The surface the binder covers on this target, a CheX-like chemotaxis phosphatase domain from Wolinella succinogenes, takes in helices, the strands beside them and several surrounding loops. The binder is an 84-residue, largely helical miniprotein.

The target sequence is: MIEVLEKAFIKSIQEMLEETPKKAKRMMKNGFISSIEILSSGERIPVFLIIRPLLLQALANRLLGEKEPDEATLIDLANELSNLVVGVAKVIASDEGKDFTISTPQFLKIGKFEPKSEASLHFKTSYSFCSLYIGAVRG

The starting binder is: SREEREQELIRLARAYANQQGMNFDDVIRKARSGEPMSDREFFLIEDALGGDDDYDDDDDDIYRARSAYFGPEMLALYRRLKAL

Structure prediction before any mutation:
């Protein structure tokens, strides 16, 4: 799962920003927080994206042509990024003979990420940072 | 170039600050002077100039990155922003 999400995030950023993000050592704990669930083999796997504001600003500028997006737009983009990343992960997994379904993303808050996680990925783009946390599987 | 990317990041940071009701120049002044800053002001500074490259040494000291926001690192950040 984590390797598929890594490939999916990289591909998503390549498609949206025409750049290849690097893995970062720093763990983002504060930002716009979006949640989405992967449903696989009767298990629910929560995935959290912690997205720094300037990454969302860059996406608004580049994808929507909005120079001064309001907060609702940034929140919508946070959820759209979650949806794109996990959607790309589904395609990659399907190519490997695996399948899962995806929930609708839910925006949680702008602030500190506190839930426990079992795995994480951390990325740096030209504009700012994003971290992905994989939470405890729920049955 | 690095300078072009930094200028783009500053424009994005100013736009975000305006949208959030923050004065970007006041945030920079606070960072330089060591005045208290809100979590959103810290997020803005941290994003604007990629101070994360300096923070990549967090394996050495868990508090080093916070010191960068109030000490000489913040002054270097301010100098780069003033060049705009």
């Amino acid at each position: 799962m984590i390797e598929v999400l890594e490939k999916a995030f990289i591909k998503s950023i390549q498609e949206m920003l025409e750049e290849t993000p690097k893995k970062a050592k720093r763990m983002m704990k504060n930002g716009f927080i979006s949640s989405i669930e992967i449903l696989s083999s009767g298990e629910r796997i929560p995935v959290f994206l912690i997205i720094r504001p300037l990454l969302l600003q860059a996406l608004a500028n580049r994808l929507l042509g909005e120079k001064e997006p309001d907060e609702a737009t940034l929140i919508d983009l946070a959820n759209e990024l979650s949806n794109l990343v996990v959607g790309v992960a589904k395609v990659i997994a399907s190519d490997e003979g695996k399948d899962f379904t995806i929930s609708t993303p839910q925006f949680l808050k702008i602030g500190k990420f506190e839930p426990k996680s079992e795995a994480s990925l951390h990325f740096k783009t030209s504009y700012s940072f994003c971290s992905l946390y994989i939470g405890a599987v729920r049955g | 170039s690095r300078e072009e990317r930094e200028q783009e990041l500053i424009r994005l940071a100013r736009a975000y600050a305006n949208q959030q009701g923050m004065n970007f120049d006041d945030v920079i002044r606070k960072a330089r002077s060591g005045e208290p800053m809100s979590d959103r002001e810290f997020f803005l500074i941290e994003d604007a100039l990629g101070g994360d490259d300096d923070y990549d040494d967090d394996d050495d000291d868990i508090y080093r990155a916070r010191s960068a926001y109030f000490g000489p690192e913040m002054l270097a950040l301010y100098r780069r922003l003033k060049a705009l």

All the structures and effects described here are computed, so they are plausible predictions that no measurement has verified. Each mutant is made from the template, meaning the best design so far, and compared with it. The first template is the starting binder, which the model cannot place on the target with confidence.

The predicted verdict on L12K, in the binder's first helix, is a setback. A hydrophobic side chain becomes a flexible, charged one, but neither version has a trustworthy pose, so no contact explains the result.

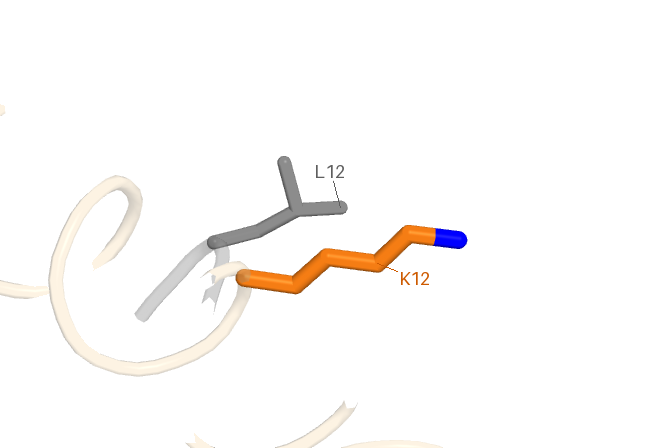
L12K, with the old binder laid onto the new pose and no target residue near enough to draw; in the close-ups, old side chains are gray, new ones orange and target residues blue. Each close-up shows one of several predicted models, with close polar atoms joined by dashes; the text counts only contacts that most of the models share.

The affinity of E8M is estimated to be lower than the template's. Methionine removes a negative charge one helical turn from position 12. The binder's placement remains uncertain, and so does the reason.

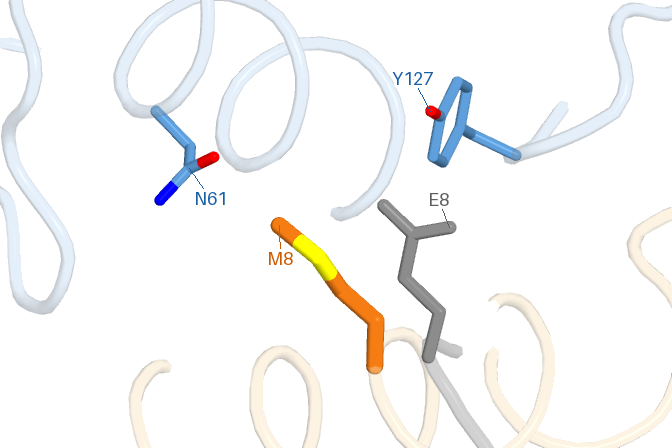
E8M, with the target's N61 and Y127.

Carrying L12W, the modelled complex appears less stable than the template. Again there is no reliable pose to read. Since both a charged and a bulky aromatic replacement do worse, position 12 may prefer a moderately sized aliphatic group.

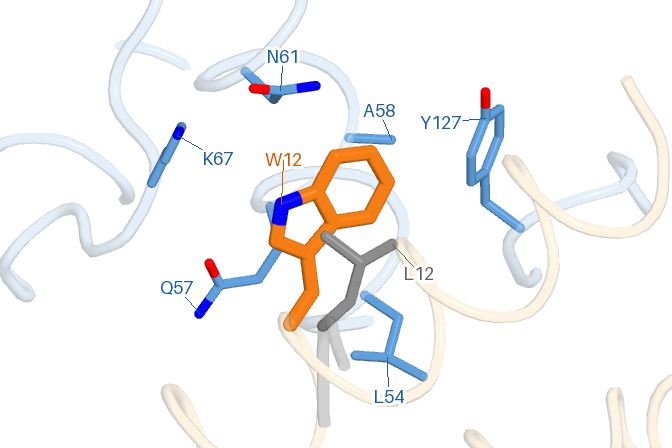
L12W, with the target's L54, Q57, A58, N61, K67 and Y127.

For binding, Q19H is predicted to be detrimental. It puts a ring in place of an amide near the end of the first helix, and the binder still finds no definite position on the target.

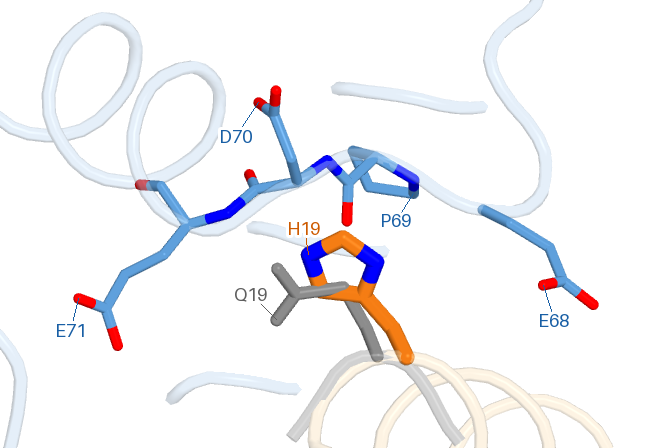
Q19H, with the target's E68, P69, D70 and E71.

With Q19G, the predicted strength of binding grows greatly. A confident pose now emerges, with the binder's G19 just brushing the target's E68, P69 and D70. Glycine has no side chain to offer, so I suspect it helps by making room beside this loop, or by letting the helix end in a conformation that glutamine and histidine adopt less easily. Q19G becomes the template.

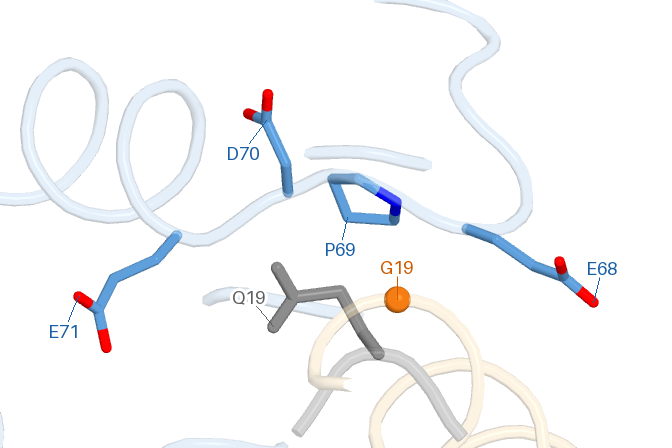
Q19G, with the target's E68, P69, D70 and E71.

Y55D, in the binder's acidic loop, comes out as a neutral change in the prediction. The tyrosine has no persistent contact with the target, whereas the aspartate forms a salt bridge with the target's K124. An ion pair on a mobile, exposed loop may barely repay the cost of ordering it and shedding water. The template stays as it is.

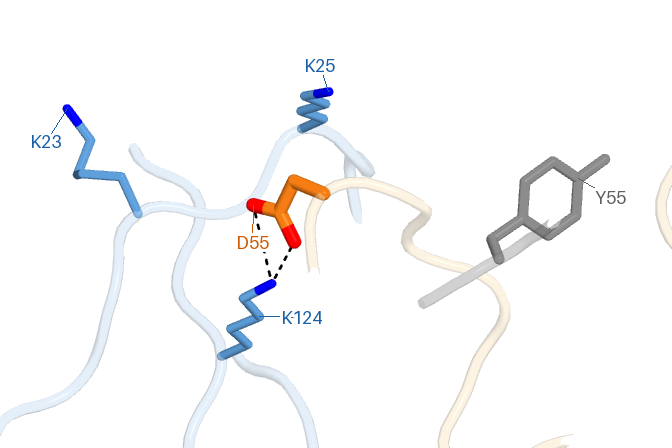
Y55D, with the old binder laid onto the new pose and the target's K23, K25 and K124.

The estimated affinity of Q20W falls far below the template's. The binder's Q20, at the end of the first helix, rests against the target's E71, and with tryptophan there the pose is no longer dependable. The large indole probably cannot fit where a slender polar side chain does.

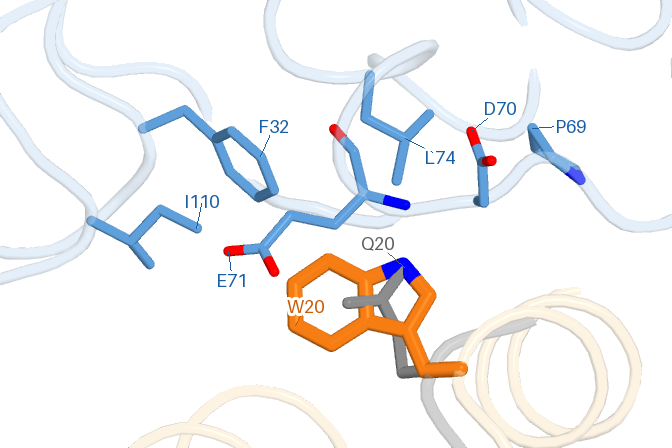
Q20W, with the target's F32, P69, D70, E71, L74 and I110.

With R66D, the computed complex looks about as stable as the template. Neither residue at this position in the binder's fourth helix keeps hold of the target, which likely explains why even a charge reversal matters so little. It is not kept.

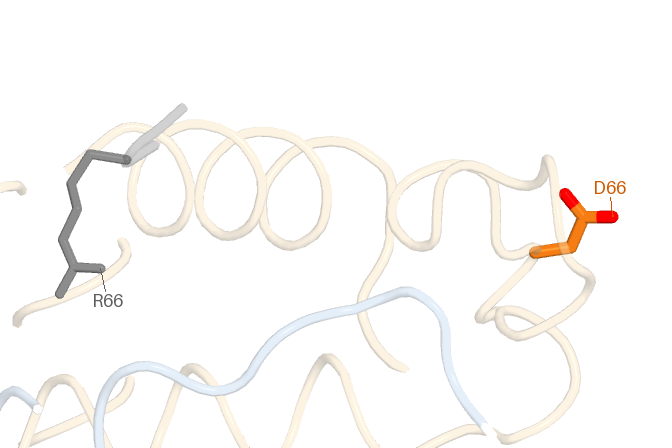
R66D, with the old binder laid onto the new pose and no target residue close enough to draw.

L44W is expected to be severely detrimental to binding. L44, in the binder's third helix, makes no lasting contact with the target, yet tryptophan here leaves the whole pose in doubt. The damage may be indirect, with the extra bulk disturbing the binder's own packing or its neighbours at the interface.

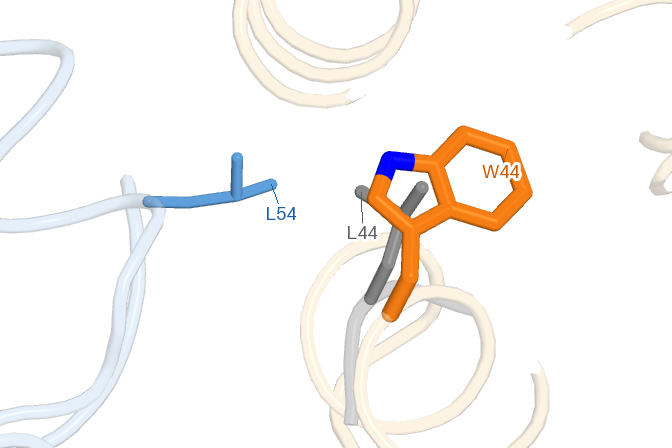
L44W, with the target's L54.

For D47L, the modelled binding strength shrinks sharply. The binder's D47, also in the third helix, lies against the target's R52 and L54, forms a salt bridge with R52, and hydrogen bonds to S128 and the backbone of L54. Leucine packs against the target's N30 and P53 instead and reaches R52 with a backbone hydrogen bond, but its side chain can replace none of the polar interactions.

The losses spread: the binder's F43 gives up its backbone hydrogen bond to the target's R52, and the binder's E46 loses its salt bridges to R26 and R52. I read the carboxylate as an anchor that holds this helix in register.

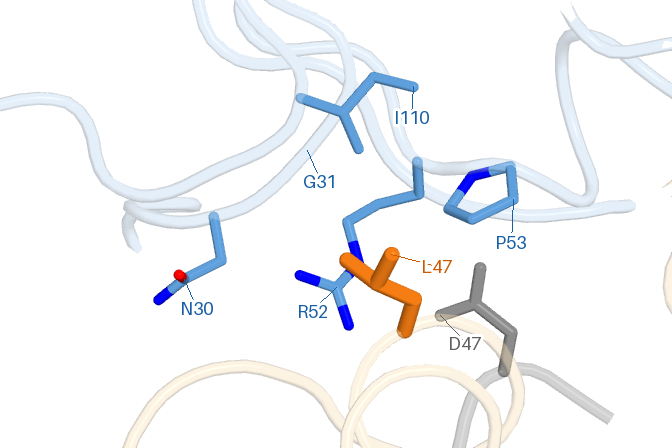
D47L, with the old binder laid onto the new pose and the target's N30, G31, R52, P53 and I110.

L9A amounts to a predicted setback. The binder's L9 packs against the target's Y127, while alanine loses that contact and only grazes L54. The bond from the binder's F43 backbone to the target's R52 also goes, as does the salt bridge from the binder's E46 to R26. A methyl group seems too small to brace the first helix against the target.

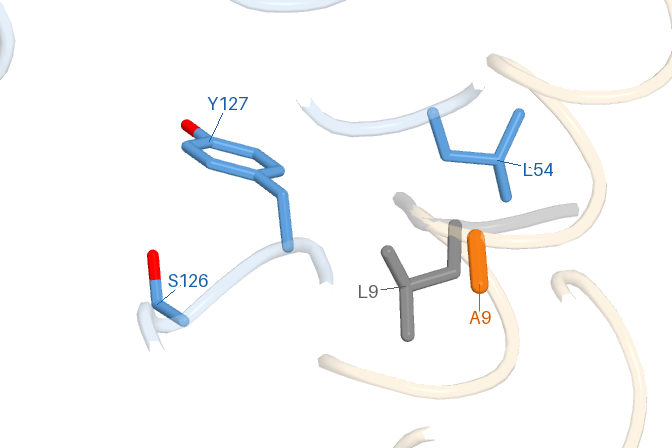
L9A, with the target's L54, S126 and Y127.

E8R has a higher estimated affinity than the template. Glutamate hardly reaches the target's Y127, but arginine lies against it and hydrogen bonds to the backbone of S126. Elsewhere, the binder's L9 gains contact with the target's L54, and the binder's Q20 gains a hydrogen bond to the backbone of P69, suggesting that the whole helix seats better.

Arginine combines a long stem for packing with a tip that donates hydrogen bonds. Methionine lacks such a tip, which may be why it did not help, though it was tried before there was a settled pose. The template is now E8R/Q19G.

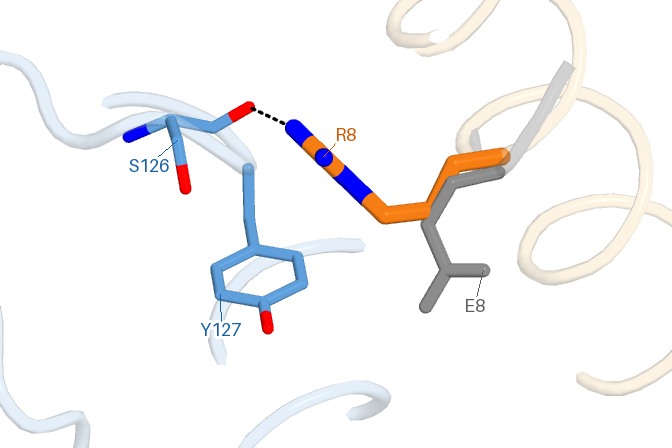
E8R, with the target's S126 and Y127.

Carrying D53E, the complex is predicted to be about as stable as the template. The binder's D53, in the acidic loop, makes only glancing contact with the target's R26, K124 and F129. Glutamate forms a hydrogen bond to R26, but through its own backbone, so the longer side chain seems to add little. The template is unchanged.

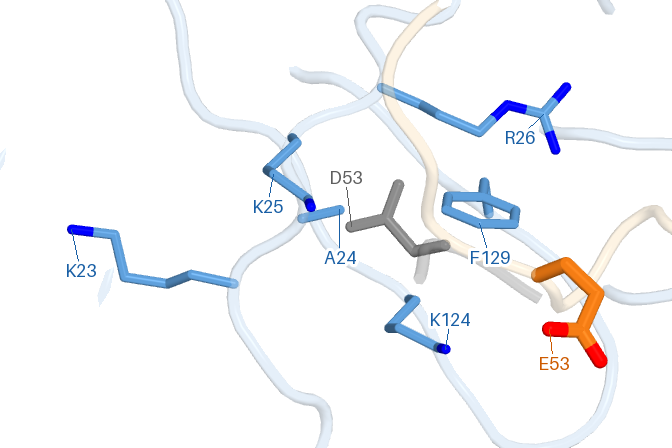
D53E, with the target's K23, A24, K25, R26, K124 and F129.

The model finds R40F strongly detrimental to binding. The binder's R40, in the third helix, is in light contact with the target's E71, and phenylalanine packs against I110 instead. A new hydrophobic contact sounds attractive, but it presumably cannot make up for removing a positive charge near that glutamate.

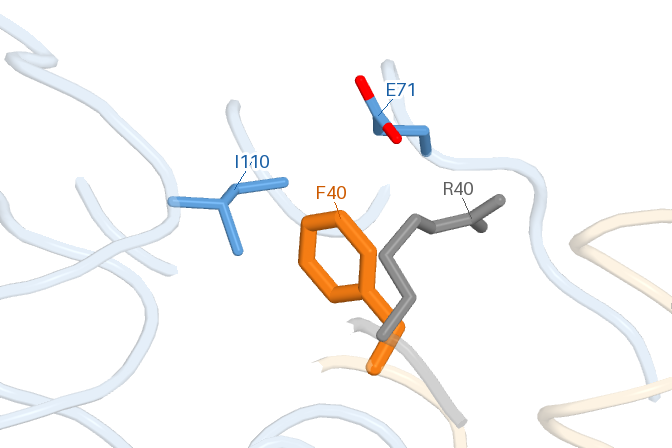
R40F, with the target's E71 and I110.

With L9I, the predicted binding strength holds at about the template's level, and the change is not adopted. Leucine touches the target's L54 and Y127, and isoleucine keeps only Y127. Taken with the alanine result, this suggests that what matters is enough hydrophobic bulk to reach the tyrosine.

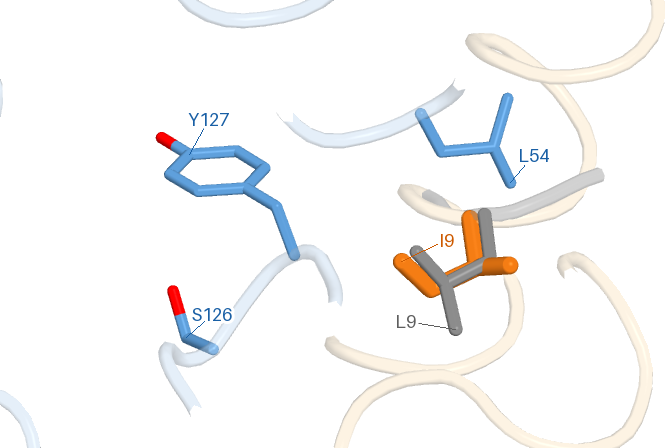
L9I, with the target's L54, S126 and Y127.

D53V is another neutral change in the model. Like glutamate, valine trades the aspartate's faint contacts for a backbone hydrogen bond to the target's R26. The binder's L12 gains packing against the target's L54 and the binder's Y55 against R26, while the binder's R5 loses its hydrogen bond to the backbone of S126. Position 53 apparently does not need its charge in this template, which stays as it is.

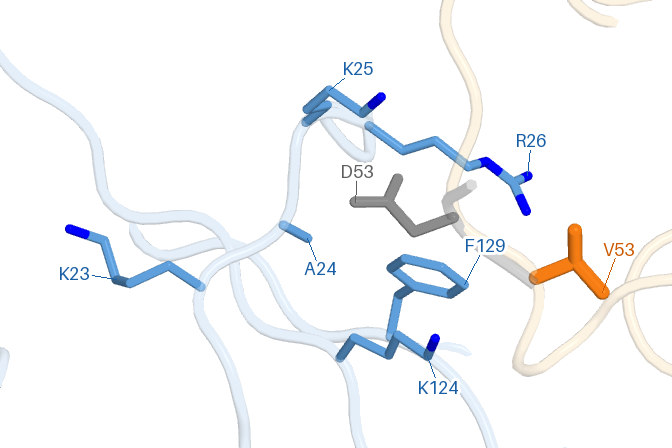
D53V, with the target's K23, A24, K25, R26, K124 and F129.

The affinity computed for L81M is lower than the template's. Neither leucine nor methionine at this position in the binder's fifth helix stays in touch with the target, so the contacts do not explain the drop.

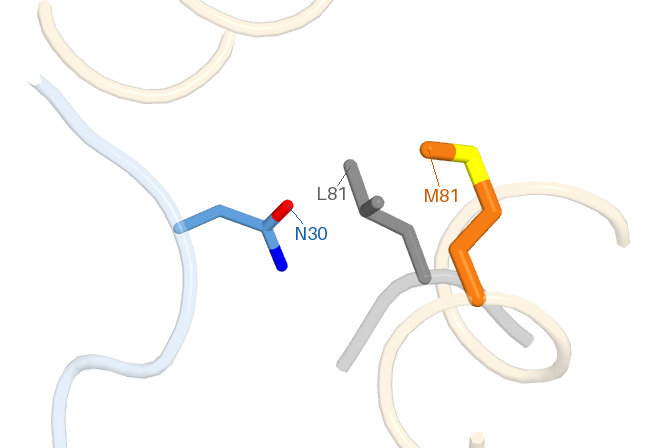
L81M, with the target's N30.

With E46H, the modelled complex appears much less stable than the template. The binder's E46 forms salt bridges with the target's R26 and R52, whereas histidine, shorter and mostly uncharged, manages only a hydrogen bond to R26. The binder's L9 also slips off the target's L54, and its Q20 loses the bond to the P69 backbone. As with D47, an acid facing these arginines seems to steady the wider interface.

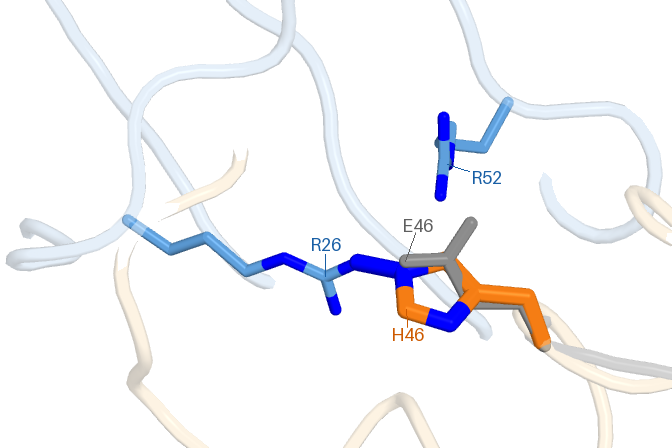
E46H, with the target's R26 and R52.

For binding, F43I is predicted to be beneficial. The binder's F43 packs against the target's N30 and hydrogen bonds through its backbone to R52. Isoleucine gives up that bond but packs against P53, I110 and G111 as well as N30, and the binder's R40 now meets the target's I110 too.

The compact, branched side chain probably fits this patch better than a flat ring does. That appears to outweigh the further loss of the hydrogen bond from the binder's R5 to the target's S126 and the salt bridge from the binder's D47 to R52. F43I is kept.

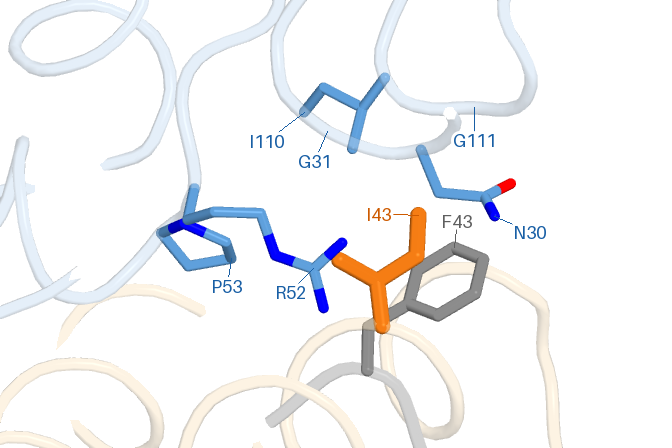
F43I, with the target's N30, G31, R52, P53, I110 and G111.

The best design overall is E8R/Q19G/F43I, which has a confidently modelled interface and is predicted to bind far better than the starting binder.

Its sequence is: SREEREQRLIRLARAYANGQGMNFDDVIRKARSGEPMSDREFILIEDALGGDDDYDDDDDDIYRARSAYFGPEMLALYRRLKAL

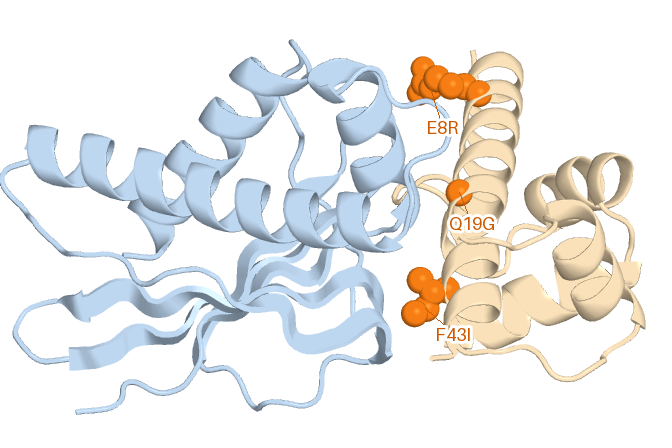
The whole final complex, with the target pale blue, the binder pale orange and the side chains that differ from the start as orange spheres.

The predictions favor a binder that lays its first and third helices across this surface. On the first, they favor arginine at 8 for the target's S126 backbone and Y127, leucine or isoleucine at 9 against Y127, and leucine at 12, which ends up against Q57 and Y127. The binder's A13 covers the target's L54, and its Y16 meets F32, P53, Q57 and L74, though neither was varied. By the target's loop from E68 to D70, the preference is for glycine at 19 and a slim polar residue at 20, flanked by the binder's N18, also untested, which bonds to E68.

On the third helix, the model favors arginine at 40, which in the final design pairs with the target's E71, and a branched aliphatic residue at 43 against P53 and I110. It also favors acids at 46 and 47, the first to pair with the target's R52 and the second to hydrogen bond to S128 and the L54 backbone. The binder's D53 ends up against the target's A24, K25 and F129, with a salt bridge to K124, but positions 53, 55 and 66 tolerated the changes tried in earlier templates.

The things to avoid, on these predictions, are tryptophan at 12, 20 or 44, lysine at 12, histidine at 19, methionine at 8 or 81, shrinking 9 to alanine, and removing the charge at 40, 46 or 47, even in exchange for new hydrophobic contact.